# Antibody variants against a phenylacetic acid degradation protein

This site on the phenylacetic acid degradation protein from Betaproteobacteria poses a mixed chemical problem. A binder must cover hydrophobic side chains on a helix and a neighboring strand, satisfy exposed backbone groups, and accommodate loops bearing both acidic and basic residues.

Target sequence: MVLALPYSDRVTQQQGGFHGGAMGALADIAGGYAGLTVAPEGMEVTTAEYKINFLASFSSGELQATGQVVRTGKRLIVTTAEVRHVAPDGTVSDCALMQQTLVPVPRAYA

Starting antibody Fv: VH: QVQLVQSGAEVKKPGASVKVSCKGSGYNFKYNDVHWVRQAPGQRLEWIGEIIPYNGETRYNQKFKGRVTLTVDISASTAYMELSSLRSEDTAVYYCARYRYKRFYIDIWGQGTLVTVSS VL: DVVMTQSPLSLPVTPGEPASISCRSSQSKNGIFFYFAYNWYLQKPGQSPQLLIYGVSNRASGVPDRFSGSGSGTDFTLKISRVEAEDVGVYYCMQTQETPYTFGQGTKVEIK

In silico complex, binder last:
């Protein structure tokens, strides 16, 4: 499950790099979609918690987050997400690492 | 086995309405979205809309809003598409399909229902 | 609406040869972009469409490994490493990034 976030003024921190909140949101969503692949039928998932380590900062290209399931339990789903930077020239670098706990919940309804 | 079985072919005159049924089996109908897609002769596939059986919520391609109504009968595991004010350009094969919520794809298609609109 | 543009629209092939179909989305990459919101379908003669590839690169159940998908940005490719007679039909790419969901024009693959 791969998501991307292109660099733009709307996702930057005051010093010009990707905002930590934007990186966290990207990672949370990637882990969430990974967890959804193992959730029971008729359920979706909600984030109970996550921890993120910001490993590097970048001011170009895009971020790509890949979510993976680590454990599927009766009540909890544990996922990880790796956030990598892809430079305009194609160079890939580590950007952030996240670990997440998801809770299966009934599908949200309007 | 998972399958979607649609009602048979229909011939209609301009101005009439048609209602196509789509029965799902082999899976939990209530928790899987139903999408409708059509294909006119020689044309690309065209998304019509979707219905969430659990709560009856619908979204329509704006092109068809006002003429199409999607409904479900959960107890019969059946979805329905009704298209009104038929025109000759509505002649097409109409498909129902199972969409995987938040997985972003259709995985199972019905066999299709030919609707022919002619005077 | 997002326009999906396929190339080529007609692809005559000799059995055993590779085939490649490209698809481009008109969608701009503003905000979070879901790479997995692009899929490939095969419609064999006289049949309904069937899922081949979901999430850009994942083969659907029962799809042979001669089929592969890839993508970069808004450009996507379906490859068949060695075309077989049973692979004839019309191939469609589809986007599910935003409604209305849209399909490409189709690429007719046929044996020459």
């Amino acid at each position: 499950m791969v998501l991307a976030l292109p660099y733009s003024d709307r996702v930057t921190q005051q010093q010009g790099g990707f905002h930590g909140g934007a990186m966290g949101a990207l990672a949370d969503i990637a882990g969430g979609y990974a967890g959804l692949t193992v959730a029971p039928e008729g359920m979706e998932v909600t984030t109970a918690e996550y921890k993120i380590n910001f490993l590097a900062s970048f001011s170009s290209g895009e971020l790509q987050a890949t979510g993976q399931v680590v454990r599927t339990g009766k009540r909890l789903i544990v996922t990880t997400a790796e956030v990598r930077h892809v430079a305009p020239d194609g160079t890939v670098s580590d950007c952030a690492l996240m670990q997440q706990t998801l809770v299966p919940v009934p599908r949200a309804y309007a | 086995q998972v399958q979607l079985v649609q009602s048979g072919a229909e011939v209609k005159k301009p101005g009439a309405s048609v209602k196509v049924s789509c029965k799902g089996s082999g899976y939990n109908f209530k928790y899987n979205d139903v999408h409708w897609v059509r294909q006119a002769p020689g044309q690309r596939l065209e998304w019509i809309g979707e219905i969430i059986p659990y709560n009856g919520e619908t979204r329509y391609n704006q092109k068809f809003k006002g003429r199409v109504t999607l409904t479900v009968d959960i107890s019969a595991s059946t979805a329905y598409m009704e298209l009104s004010s038929l025109r000759s350009e509505d002649t097409a094969v109409y498909y129902c399909a199972r969409y995987r919520y938040k997985r972003f794809y259709i995985d199972i298609w019905g066999q299709g229902t030919l609707v022919t609109v002619s005077s | 609406d997002v326009v999906m543009t396929q190339s080529p629209l007609s692809l005559p092939v000799t059995p055993g040869e590779p085939a490649s179909i490209s698809c481009r989305s008109s969608q701009s990459k503003n905000g979070i972009f879901f790479y997995f919101a692009y899929n490939w379908y095969l419609q064999k003669p006289g049949q309904s469409p069937q899922l081949l590839i979901y999430g850009v690169s994942n083969r659907a159940s029962g799809v042979p490994d001669r089929f592969s998908g890839s993508g970069s940005g808004t450009d996507f490719t379906l490859k068949i490493s060695r075309v077989e007679a049973e692979d004839v039909g019309v191939y469609y790419c589809m986007q599910t990034q935003e409604t209305p969901y849209t399909f490409g024009q189709g690429t007719k693959v046929e044996i020459k």

Every structure and binding effect described here is computed, and none is measured. H: and L: mark the antibody's heavy and light chains, and residues without a prefix belong to the target. Numbering runs sequentially along each chain.

In the starting model, CDR-L1 forms backbone hydrogen bonds with V2 and A4 and covers L3, L26 and Y33. CDR-H3 meets the helix at Y33, L36 and T37, while H:D33 forms a salt bridge with R107.

## 1. H:E57->V

The H:E57->V variant shows essentially unchanged predicted binding. This CDR-H2 position lies at the rim of the interface, where glutamate and valine alike only graze A110, so the charge appears to matter little. The starting design remains the current lead.

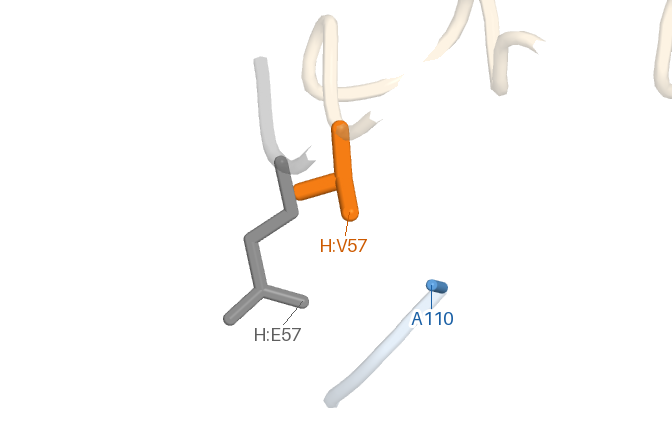
H:E57->V beside target A110, with the old side chain in gray, the new one in orange and the target in blue. In every panel, a dashed line is a polar contact in that particular model; the text counts only contacts that most of the models share.

## 2. H:E57->G

If H:E57->G is engineered into this binder, the target is expected to find it a tighter partner. Glycine merely brushes Y109, so direct contact does not explain the gain.

Elsewhere, H:Y101 trades its hydrogen bond to E44 for one to the M43 backbone, H:K102 bonds to the A39 backbone, and H:N32 loses its bond to E41. Glycine's conformational freedom may let the heavy-chain loops settle differently. This variant becomes the current lead.

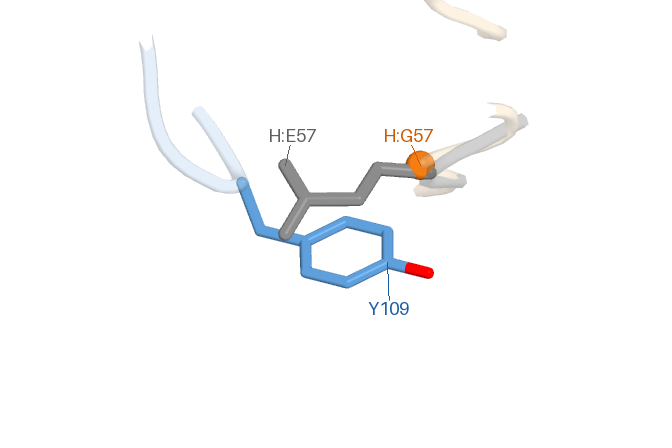
H:E57->G near target Y109, with the old binder superimposed on the new pose.

## 3. H:Y101->H and L:I32->F

The predicted affinity conferred by H:Y101->H with L:I32->F roughly equals that of the current lead. In CDR-H3, histidine stays against R107 but lacks tyrosine's bond to the M43 backbone. In CDR-L1, the larger phenylalanine keeps L5 and L26, leaves L3, and reaches A25 and I29 on the helix. Gains and losses may cancel, and neither substitution is kept.

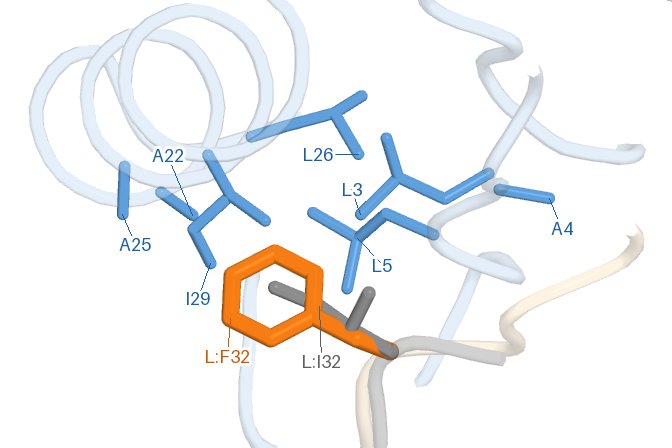
L:I32->F among target L3, L5, A25, L26 and I29.

## 4. H:G57->L and H:K102->V

The computed verdict on H:G57->L with H:K102->V is greatly reduced binding. The variant cannot be placed reliably on the target, so its contacts are unknown. In the current lead, H:K102 lies along L36 and T37 and bonds to the A39 backbone, a combination that short, nonpolar valine cannot supply. Leucine may also restrict CDR-H2, and the two effects cannot be separated. Both are dropped.

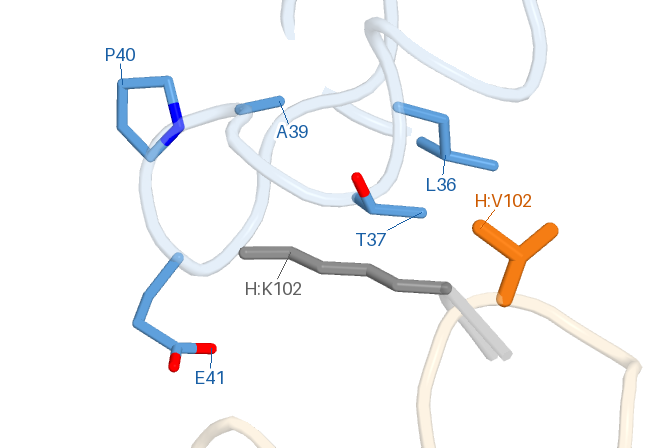
H:K102->V superimposed on the earlier design's pose, near target L36, T37 and A39.

## 5. H:F104->W

It seems that H:F104->W, when placed in the current lead, is inconsequential for predicted binding. Either ring at this CDR-H3 position rests against Y33, and tryptophan loses phenylalanine's contact with M1. The added aromatic surface brings no evident benefit, so phenylalanine stays.

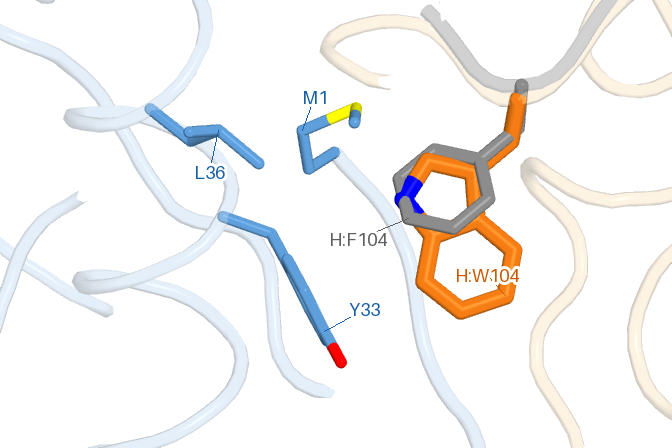
H:F104->W with target M1, Y33 and L36.

## 6. H:G57->N and H:R100->K

The variant with H:G57->N and H:R100->K shows about the same modelled binding. Asparagine adds a hydrogen bond to the A108 backbone, while neither basic residue at H:100 in CDR-H3 holds a lasting target contact. A bond at the rim may earn little because it competes with water. Asparagine also tolerates unusual backbone angles, which could let it stand in for glycine. The current lead is unchanged.

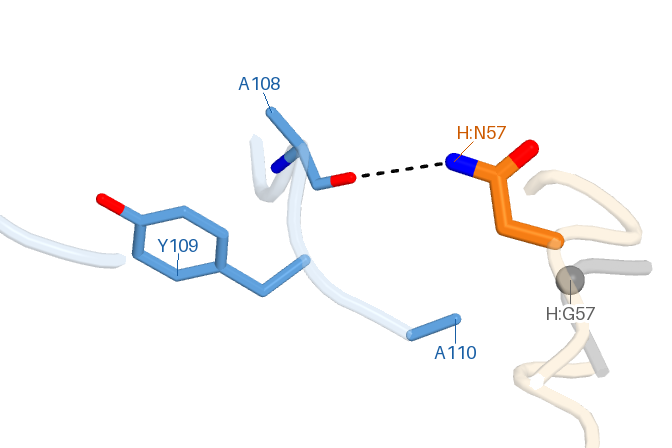
H:G57->N beside target A108, Y109 and A110.

## 7. H:Y101->G and H:K102->A

If H:Y101->G and H:K102->A are engineered into this binder, the target is predicted to find it a looser partner. Glycine gives up tyrosine's contact with R107 and its bond to the M43 backbone. Alanine still touches L36 and T37 but loses the bond to A39. Removing both links to the loop after the helix plausibly causes the decline, though each substitution's share is unknown. Neither is carried forward.

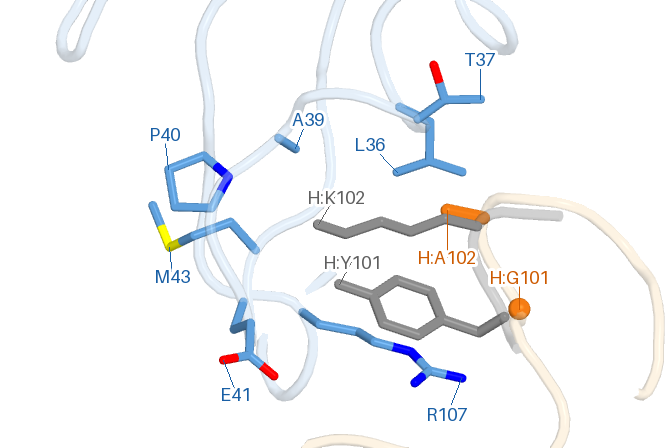
H:Y101->G and H:K102->A with target L36, T37, A39, M43 and R107.

## 8. L:N30->Y

The computed affinity conferred by L:N30->Y is on a par with that of the current lead. Asparagine in CDR-L1 only skims S8 and R10, whereas the tyrosine ring lies against both. Covering these polar loop residues apparently adds little, and asparagine is retained.

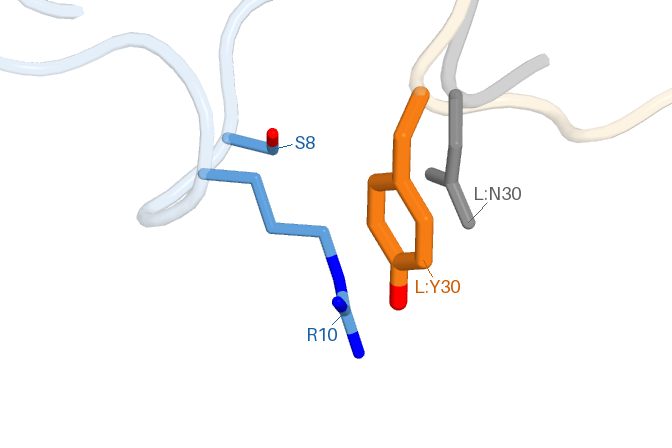
L:N30->Y beside target S8 and R10.

## 9. H:Y101->L and L:F33->I

The verdict on H:Y101->L with L:F33->I is little change in predicted binding. Leucine loses the M43 hydrogen bond but keeps R107 and picks up L36, which H:K102 releases. Isoleucine preserves the backbone bond from L:33 to A4 and adds contact with P6. Nonpolar contact may compensate for the lost bond, suggesting that tyrosine itself is not essential at H:101. The pair is not adopted.

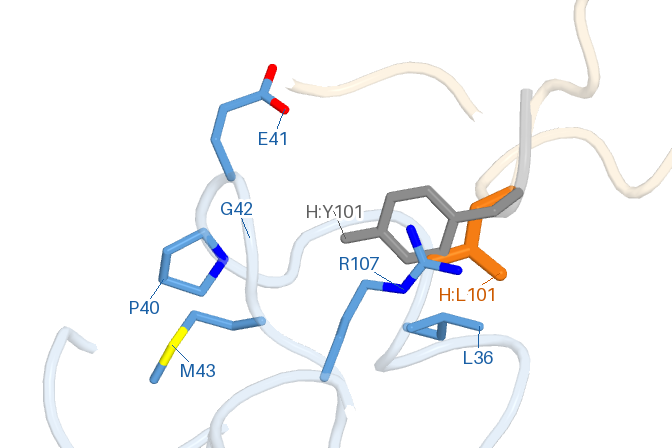
H:Y101->L among target L36, G42, M43 and R107.

## 10. H:F104->I and L:I32->V

It seems that H:F104->I and L:I32->V, when placed together in the current lead, are favorable to predicted binding. Isoleucine keeps Y33 and lets go of M1, while valine keeps L3 and L26 and lets go of L5. Meanwhile H:Y101 gains contact with L36. Less bulk may allow CDR-H3 to sit better against the helix, although this comparison cannot credit either substitution alone. Both enter the current lead.

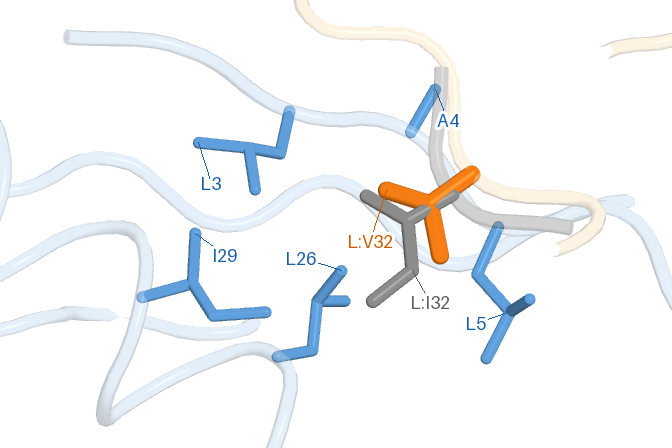
L:I32->V among target L3, L5, L26 and I29.

## 11. H:K102->Y

The H:K102->Y variant shows far poorer predicted binding. Tyrosine retains L36 but abandons T37 and the A39 backbone bond. It bonds instead to the backbone of G42 and M43, and H:Y101 loses its bonds to those same residues. The new ring thus appears to take over its neighbor's partners while leaving lysine's role unfilled, and the lost positive charge may also matter. Lysine stays.

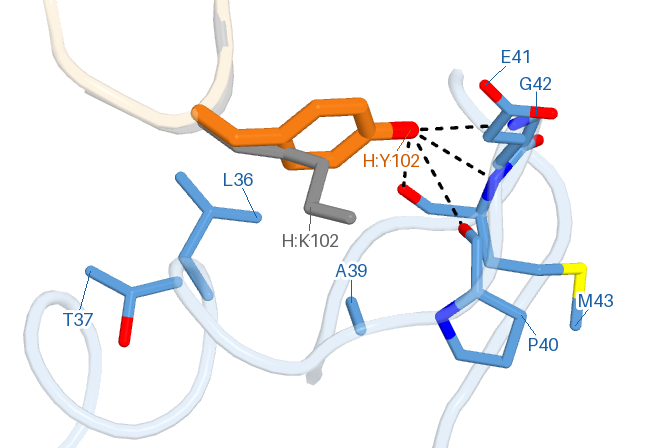
H:K102->Y with target L36, T37, A39, G42 and M43.

## 12. H:K102->A and L:F36->P

With H:K102->A and L:F36->P engineered into this binder, the target is expected to find it a much looser partner. No dependable bound arrangement emerges, so only the old contacts offer clues. Alanine removes the lysine that reaches A39. Proline removes a CDR-L1 ring that covers M1, L3 and Y33, and may distort the adjacent backbone pairing with V2. Either could contribute, and both are discarded.

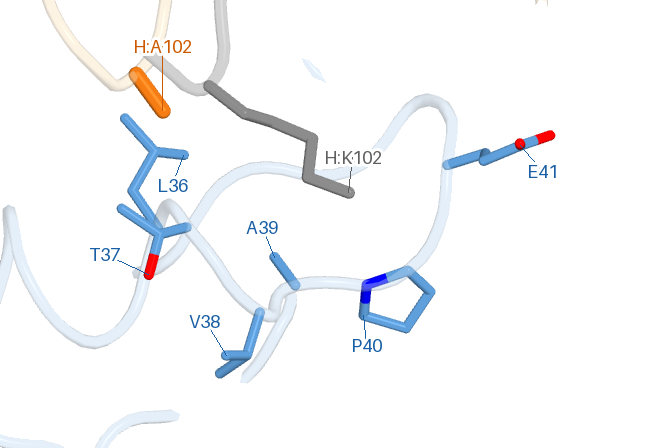
H:K102->A near target L36, T37 and A39.

## 13. H:D33->Q and H:N55->K

The predicted affinity conferred by H:D33->Q with H:N55->K trails that of the current lead by a wide margin. The modelled complex is too uncertain to assign contacts. In the current lead, H:D33 in CDR-H1 pairs with R107, and H:N55 in CDR-H2 touches Y109 and shares a backbone hydrogen bond with it. Removing an acid and adding a base near an arginine probably spoils the charge match, though neither change is isolated. Neither is kept.

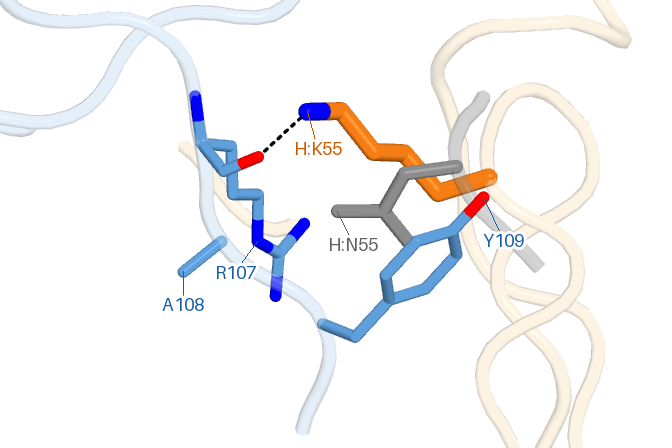
H:N55->K beside target R107, A108 and Y109.

## 14. L:K29->R

The computed verdict on L:K29->R is essentially unchanged binding. Lysine in the current lead's CDR-L1 makes only glancing contact with R10, whereas arginine lies against P6 and forms a salt bridge with E62. However, L:F33 loses P6 and L:F34 loses I29, which may offset the gain. The current lead stands.

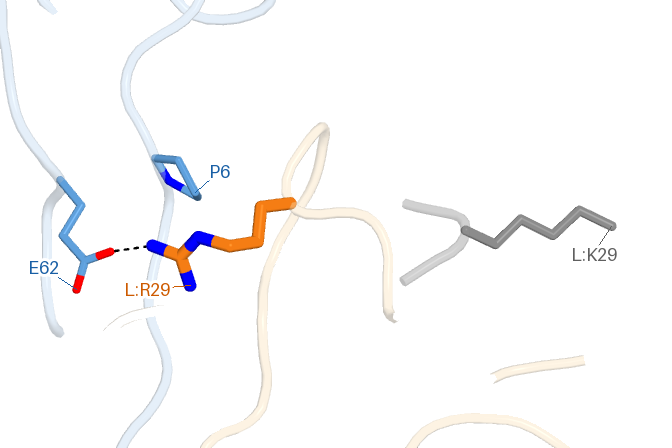
L:K29->R with target P6 and E62, with the old binder superimposed on the new pose.

## 15. L:K29->R and L:V32->I

It seems that L:K29->R and L:V32->I, when placed in the current lead, improve modelled binding. Arginine again engages P6 and E62, and the restored isoleucine contacts L3 and L26 just as valine does.

Since arginine alone makes little difference, the gain points to isoleucine, at least in arginine's company. Its extra carbon may fill the space between the two target leucines better, though its unchanged partners do not establish this. Both substitutions join the current lead.

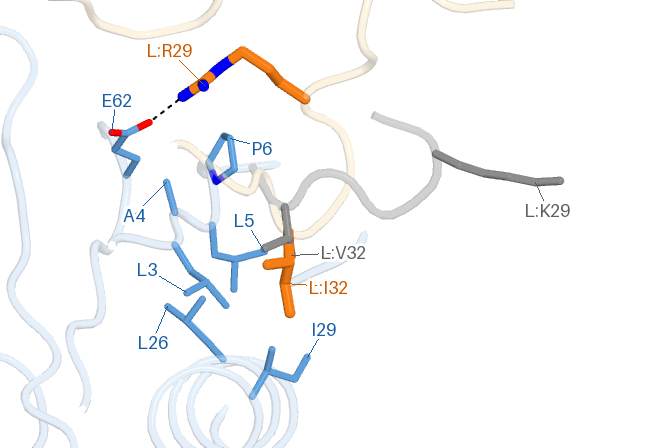
L:V32->I and L:K29->R with target L3, P6, L26 and E62.

## 16. H:I104->W

The H:I104->W variant shows poorer predicted binding. Tryptophan contacts Y33 as isoleucine does, and L:F34 regains Y33, but H:Y101 loses its packing against L36 and M43. The bulky ring may shift CDR-H3 on the target. This fits variants 5 and 10, where tryptophan matches phenylalanine and a pair containing isoleucine does better. Isoleucine is retained.

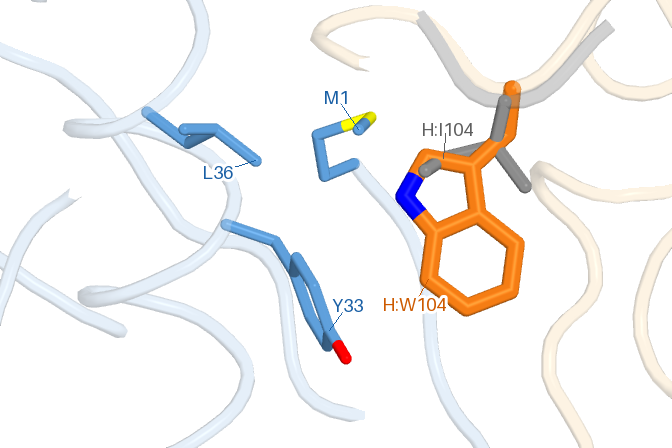
H:I104->W with target M1, Y33 and L36.

## The resulting design

Variant 15 is the best overall. It differs from the start by H:E57->G, H:F104->I and L:K29->R, has a confidently modelled interface, and is predicted to bind far better than the starting antibody.

Final sequence: VH: QVQLVQSGAEVKKPGASVKVSCKGSGYNFKYNDVHWVRQAPGQRLEWIGEIIPYNGGTRYNQKFKGRVTLTVDISASTAYMELSSLRSEDTAVYYCARYRYKRIYIDIWGQGTLVTVSS VL: DVVMTQSPLSLPVTPGEPASISCRSSQSRNGIFFYFAYNWYLQKPGQSPQLLIYGVSNRASGVPDRFSGSGSGTDFTLKISRVEAEDVGVYYCMQTQETPYTFGQGTKVEIK

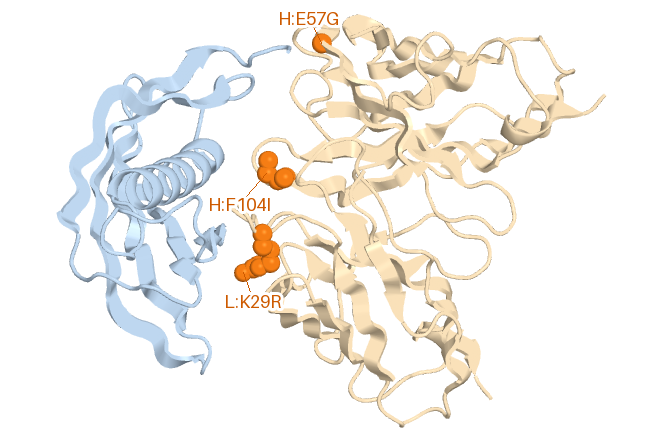
The whole final complex, with the target in pale blue, the binder in pale orange and the side chains that differ from the start as orange spheres.

## What this target wants from a binder

On the light chain, the predictions favor backbone pairing of L:F33 and L:Y35 with A4 and V2, surrounded by hydrophobic side chains. L:I32 spans L3 and L26, and L:F36 covers M1, L3 and Y33. Arginine at L:29 reaches E62, but comes with a predicted gain only when paired with L:I32.

On the heavy chain, they favor lysine at H:102, long enough to cross L36 and T37 and bond to the A39 backbone. Beside Y33, H:104 does better with isoleucine than with tryptophan. H:101 appears to need enough side chain to reach R107, with histidine and leucine tolerated in paired substitutions. The favored designs also keep an acid at H:33 opposite R107 and glycine at H:57.

The predictions argue most directly against tyrosine at H:102 and added bulk at H:104. Paired substitutions also caution against shortening H:K102, placing proline at L:36 and making the surface facing R107 more positive. Extra contacts at the polar rim offer little predicted benefit by themselves.